# Mutating a minibinder against a Mesorhizobium DUF3768 protein

The binder covered a surface of the Mesorhizobium DUF3768 domain-containing protein built mainly from strands and loops. The strands offered a mixture of hydrophobic and charged side chains, and one loop displayed a proline and a tryptophan among polar and acidic neighbours.

The target sequence was: MTCLTERVGRQSAADRTARIRTLNDQLRQTGTGGRMVMTAGVAALPAQELGAILLAIANFDAFDEDNDPWGQHDCALLHVGDRQLFFKIDYYDRALLNLSPDASDPAVTIRVMTVMLPEEY

The starting minibinder, 64 residues long, was: MKKLKGVEVVIYNKKGNLILILDPESYDLELSEDGKYVRVKYKDGDEWKEFYREDGYRIVFIEV

A model of the two together, with the target as the first chain:
Amino acid sequence: MTCLTERVGRQSAADRTARIRTLNDQLRQTGTGGRMVMTAGVAALPAQELGAILLAIANFDAFDEDNDPWGQHDCALLHVGDRQLFFKIDYYDRALLNLSPDASDPAVTIRVMTVMLPEEY
Amino acid sequence: MKKLKGVEVVIYNKKGNLILILDPESYDLELSEDGKYVRVKYKDGDEWKEFYREDGYRIVFIEV
Repeated sequence: MTCLTERVGRQSAADRTARIRTLNDQLRQTGTGGRMVMTAGVAALPAQELGAILLAIANFDAFDEDNDPWGQHDCALLHVGDRQLFFKIDYYDRALLNLSPDASDPAVTIRVMTVMLPEEY
Repeated sequence: MKKLKGVEVVIYNKKGNLILILDPESYDLELSEDGKYVRVKYKDGDEWKEFYREDGYRIVFIEV
């Protein structure tokens, strides 16, 4: 009989990834469960374009093994009109000083999504 | 494997699109001895992912 402890361990890691993905999707899609920040280049864009960018980020679904190898939905490149945008979600501890001790646990994590222009890299 | 310190690893796919920005605070970042690939893992995760230059990835190191 297959060892249940080994199956639970692998399922628990997949469950943790799924929890992180769900929290990241919630922040991206609804703006809740974390903080959204924009780089200076993005913040300087016209308000109508900023609105279109936020909507496109909320509707983004083109994650794949190439751009999202861990399946956490925490960064991607997208096009809004002729403009490329990149978003990245980072996980901080509650003091905003260090890496979160557990990105799957919102009680110990401040989740921050940064929207940026790829040419800033 | 050589552990990378003080650098971000930025990865572009074969189409030239930015796909990953991997800061050293959030990720363990390692370069192969021959320089042909990097492997990366979330510090709080268990799964290493490898990106080979021969697969078309462009791998950039930015000092931080």

Every structure and every effect on binding described here came from computation, not from experiment. Each variant carried one mutation in the binder and was compared with the design it was made from, the running best.

## K to Q at position 49

In the prediction, K to Q at position 49 seemed to diminish affinity sharply. K49, on the binder's fifth strand, had lain against target P69 and W70 and donated a hydrogen bond to the backbone of P69. Glutamine can also donate hydrogen bonds, but it is shorter and uncharged. The variant could not be placed reliably on the target, so its new contacts were unknown. The starting design remained the running best.

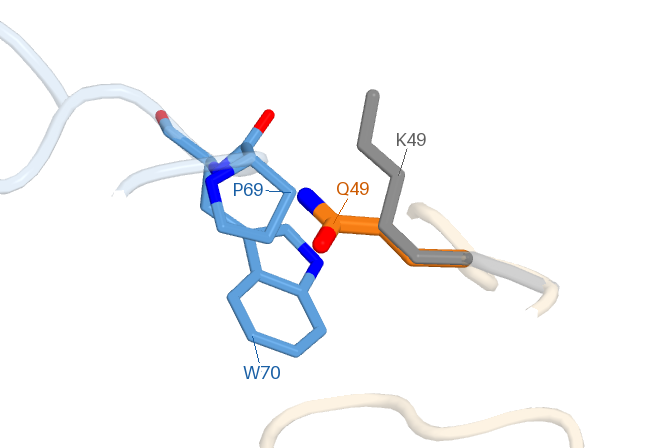
K to Q at position 49 is shown with the variant laid onto the earlier design's pose, the old side chain in gray, the new one in orange, and target P69 and W70 in blue. Each close-up shows one of several predicted models, with close polar atoms joined by dashes; the text goes by what most predictions agree on, which may be fewer bonds.

## I to L at position 19

The model suggested that I to L at position 19 left affinity for the target higher than before. On the binder's second strand, both side chains rested against target D66 and N67. Nearby, binder N17 gained a hydrogen bond to target Q84. Leucine branches farther from the backbone than isoleucine does, and this change of shape may have let the neighbouring loop settle differently. The mutation was carried forward.

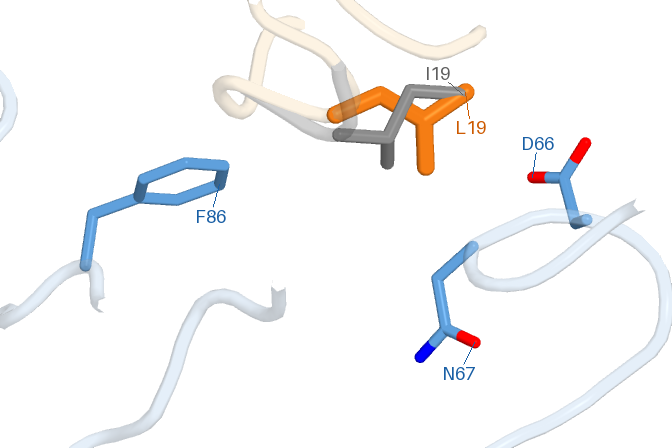
I to L at position 19 is shown with target D66, N67 and F86.

## V to F at position 10

Relative to the running best, V to F at position 10 was predicted to be highly detrimental to binding. V10, on the binder's first strand, had made contact with target Y121. Two aromatic rings can pack well together, but only where there is room, and phenylalanine may have been too bulky for this space. No dependable model of the complex emerged to confirm that, and valine was retained.

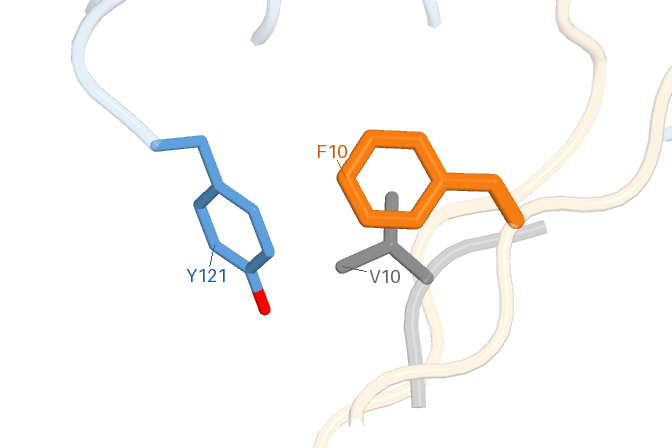
V to F at position 10 is shown with target Y121.

## Y to R at position 42

Y to R at position 42 strengthened predicted binding to the target. The tyrosine, on the binder's fourth strand, had packed against target W70 and Q72 and formed hydrogen bonds with Q72 and D74. Arginine preserved the packing and the bond to Q72, while meeting D74 in a salt bridge. The gain probably arose because its long side chain could cover the same residues as the ring and also bring a positive charge to an acidic partner. This variant became the running best.

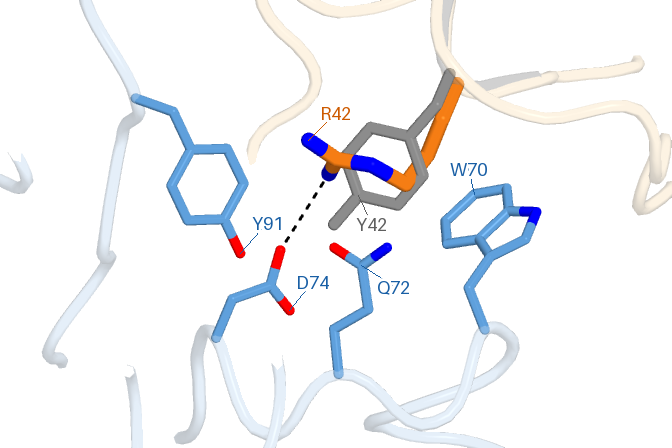
Y to R at position 42 is shown with target W70, Q72, D74 and Y91.

## D to K at position 23

Following D to K at position 23, the modelled complex showed severely impaired binding. D23, in a binder loop, had formed a salt bridge with target K88, although it also sat close to the like charge of target D90. The lysine variant had no reliable position on the target. Any attraction to D90 was presumably outweighed by losing the salt bridge and placing a positive charge beside K88. Aspartate stayed.

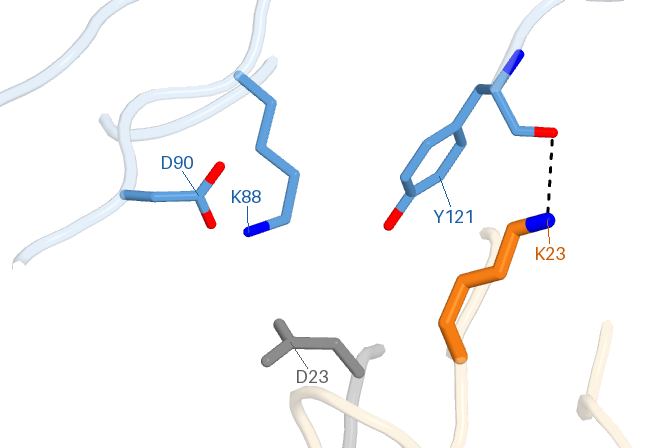
D to K at position 23 is shown with target K88, D90 and Y121.

## K to A at position 49

Judged against the running best, the variant with K to A at position 49 had a looser predicted hold on the target. Alanine still touched target P69 and W70, but its methyl group could not replace the hydrogen bond from lysine to the P69 backbone. The loss of that bond, of the charge or of side-chain length could each have contributed. The mutation was discarded.

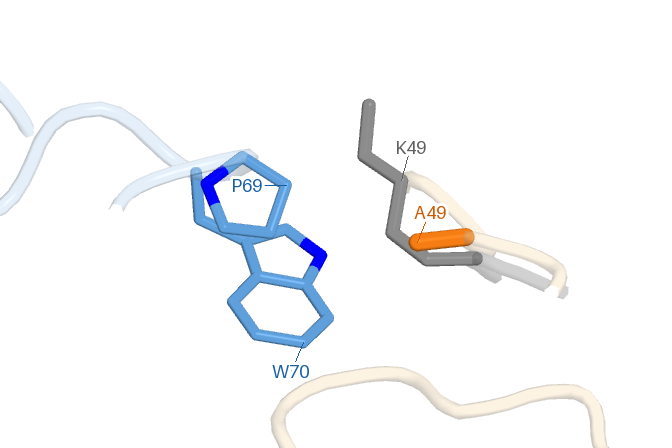
K to A at position 49 is shown with target P69 and W70.

## E to M at position 25

E to M at position 25 seemed to enhance affinity in the model. The glutamate, in a binder loop, had only grazed target L99, whereas methionine nestled against Y92, N98 and L99. A carboxylate is costly to remove from water, while a flexible, nonpolar side chain can adapt to aromatic and aliphatic neighbours. That difference plausibly explained the gain, and M25 joined L19 and R42 in the running best.

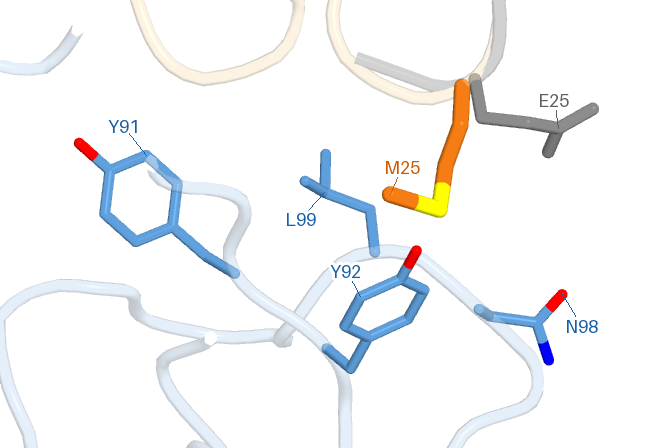
E to M at position 25 is shown with target Y91, Y92, N98 and L99.

## L to H at position 20

The model suggested that L to H at position 20 left affinity about where it was. The leucine, on the binder's second strand, had contacted target P69. Histidine kept that contact, reached N67 and formed a hydrogen bond with the backbone of D66. Elsewhere, however, packing was lost between binder L22 and target W70, and between binder D44 and target R16. The gains and losses may have cancelled, and leucine was kept.

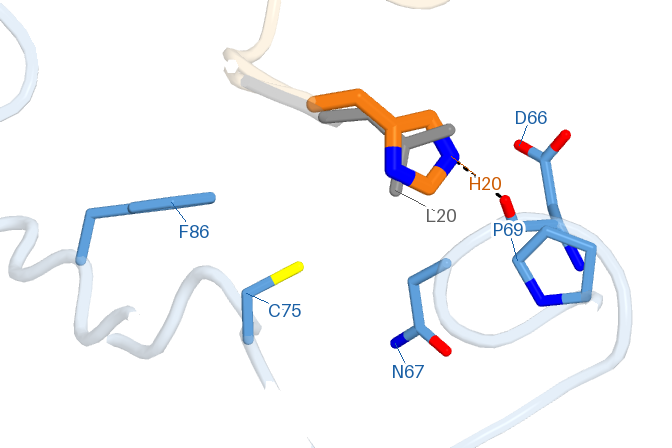
L to H at position 20 is shown with target D66, N67, P69, C75 and F86.

## L to F at position 22

Relative to the running best, L to F at position 22 was expected to be roughly neutral for binding. Both side chains leaned on target W70 from the binder's second strand, so the larger ring found no additional partner. A hydrogen bond appeared between binder E8 and target Y121 without an evident net benefit. The position apparently accepted either hydrophobic residue, and the running best was unchanged.

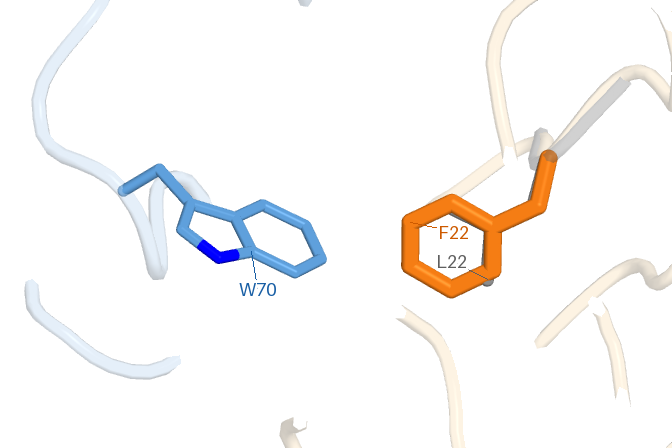
L to F at position 22 is shown with target W70.

## E to D at position 8

E to D at position 8 left computed binding essentially unchanged. This residue, on the binder's first strand, made only marginal contact with target Y121 before and after the mutation. Shortening the side chain while preserving its charge probably disturbed little at the edge of the interface. The mutation was not carried forward.

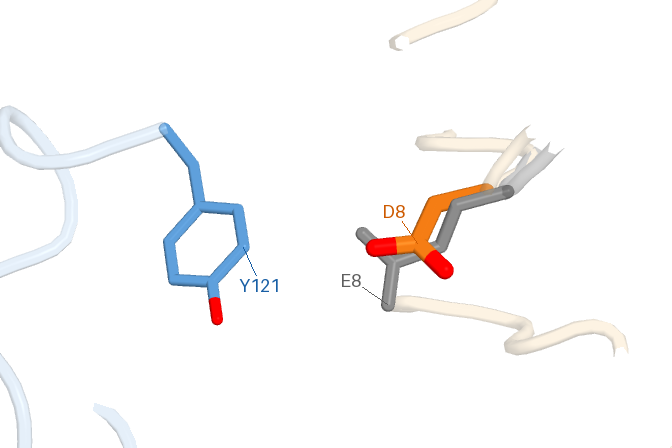
E to D at position 8 is shown with target Y121.

## K to Q at position 49, alongside L19, M25 and R42

Following K to Q at position 49 in this newer background, the complex showed impaired predicted binding. This time the variant could be placed on the target, where glutamine maintained the packing against P69 and W70 but lacked the hydrogen bond to the P69 backbone. Its amide may have been too short in reach, or poorly oriented, to stand in for the lysine amino group. Lysine was retained.

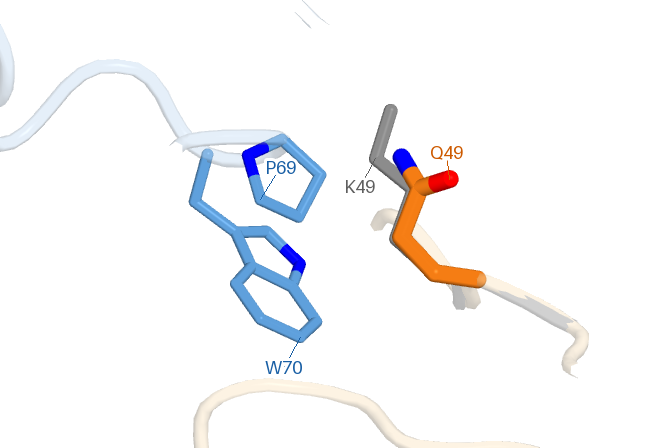
K to Q at position 49 is shown with target P69 and W70.

## D to Y at position 44

Judged against the running best, the variant with D to Y at position 44 had a far looser modelled hold on the target. D44, in a binder loop, had engaged R16 on a target helix through a salt bridge, packing and a backbone hydrogen bond. The bulky, uncharged tyrosine found no consistent partner.

The changes also spread across the interface. Binder L20 gained contact with target W70, but target D66 lost both its packing with binder L19 and its hydrogen bond with binder Y57. This suggested that the charge pair at R16 helped to position the binder as a whole, and aspartate was kept.

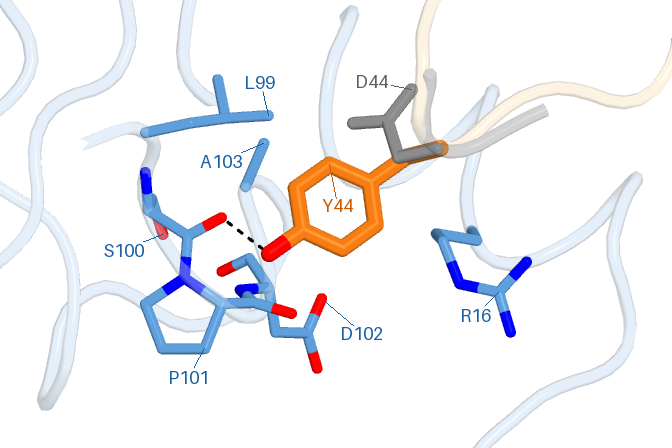
D to Y at position 44 is shown with target R16 and the stretch from L99 to A103.

## M to A at position 25

M to A at position 25 seemed to diminish predicted affinity. Where methionine had spanned target Y92, N98 and L99, alanine merely brushed L99, much as the original glutamate had. The comparison implied that methionine contributed through its reach and packing, beyond any benefit of removing a negative charge. M25 remained in the running best.

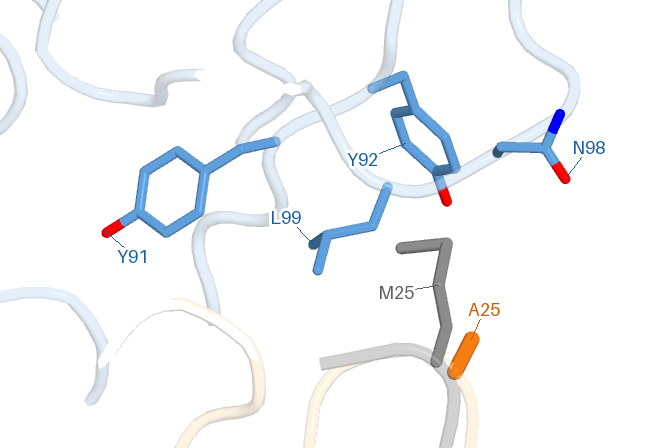
M to A at position 25 is shown with target Y91, Y92, N98 and L99.

## K to Y at position 49

The model suggested that K to Y at position 49 left affinity lower than before. Tyrosine reproduced both the packing against target P69 and W70 and the hydrogen bond to the P69 backbone, although binder L20 lost its contact with P69. The hydrogen bond alone therefore could not account for the preference for lysine, whose charge or slender, flexible shape probably also mattered. The variant was set aside.

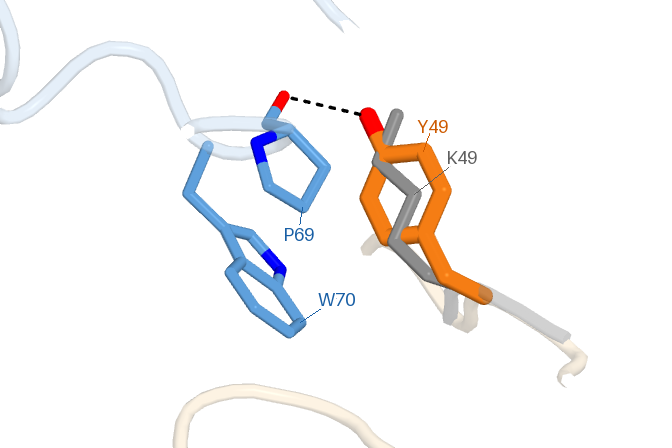
K to Y at position 49 is shown with target P69 and W70.

## K to F at position 49

Relative to the running best, K to F at position 49 was predicted to be strongly detrimental to binding. Phenylalanine lay against target P69 and W70 but had no side-chain donor for the P69 backbone. The hydrogen bond from binder Y57 to target D66 also disappeared. A rigid ring without a polar tip may have both forfeited the local bond and shifted the binder along this target loop. The running best kept its lysine.

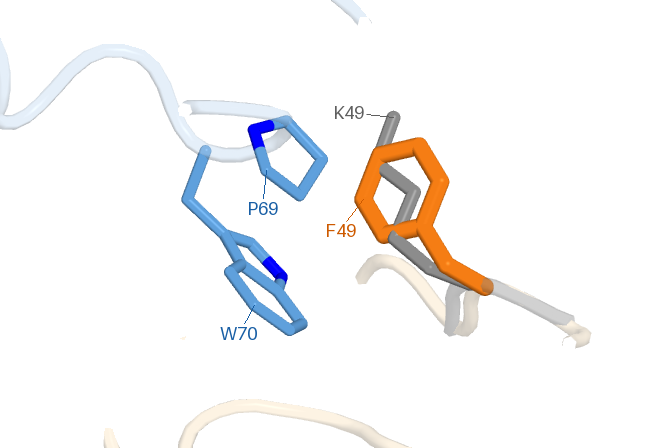
K to F at position 49 is shown with target P69 and W70.

## K to I at position 49

K to I at position 49 weakened computed binding to the target. Like phenylalanine, isoleucine preserved the packing against target P69 and W70 but lost the bond to the P69 backbone, and binder Y57 again lost its bond to target D66. Hydrophobic contact alone appeared insufficient here, although the contacts did not explain why isoleucine cost less than phenylalanine. The mutation was dropped.

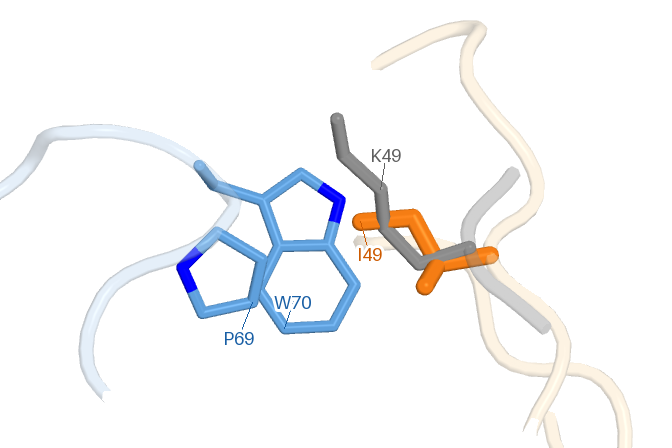
K to I at position 49 is shown with target P69 and W70.

## N to D at position 17

Following N to D at position 17, the modelled complex showed much the same binding. In this binder loop, both residues touched target L77 and formed a hydrogen bond with Q84. Asparagine and aspartate are similar in size, and both can accept a hydrogen bond from glutamine, which probably explained the tolerance. Asparagine was retained.

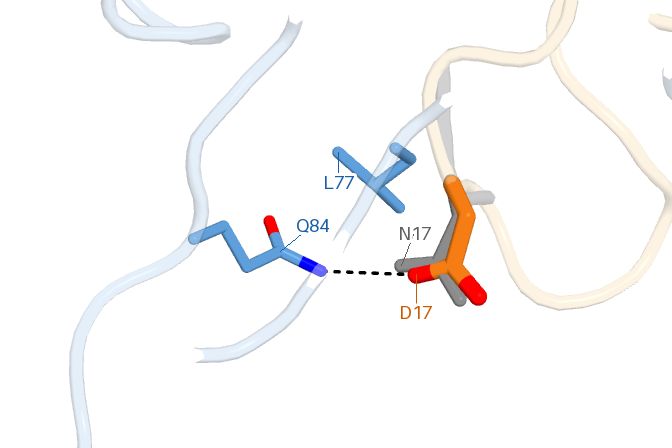
N to D at position 17 is shown with target L77 and Q84.

## The final design

The best design overall combined I to L at position 19, E to M at position 25 and Y to R at position 42. It was predicted to bind far better than the starting design, and its interface was modelled with confidence.

Its sequence was: MKKLKGVEVVIYNKKGNLLLILDPMSYDLELSEDGKYVRVKRKDGDEWKEFYREDGYRIVFIEV

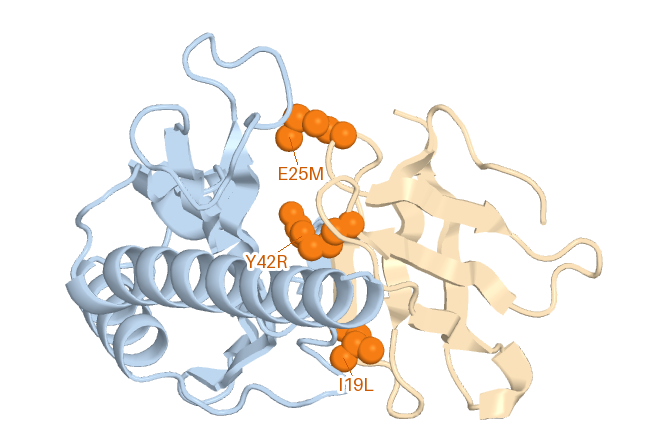
The whole final complex is shown with the target in pale blue, the binder in pale orange, and the side chains that differ from the start as orange spheres.

## What this target wants from a binder

The predictions favored complementary charges at three sites: binder D23 against target K88, binder D44 against target R16, and binder R42 against target D74. At binder position 49, beside target P69 and W70, they preferred lysine to every alternative tried, perhaps because it combined reach, flexibility, charge and a hydrogen bond donor.

Among nonpolar residues, the predictions favored leucine over isoleucine at binder position 19, a compact valine at position 10, and a side chain at position 25 long enough to reach target Y92, N98 and L99. Binder L18 and I21 covered the region around target F86, while binder Y27 and V40 contacted target W70, but these positions were never varied. The mutations tried at binder positions 8, 17, 20 and 22 were tolerated without clear gain.

The changes to avoid, according to the predictions, were reversing the charge at binder position 23, introducing phenylalanine at 10 or tyrosine at 44, trimming the methionine at 25, and replacing the lysine at 49.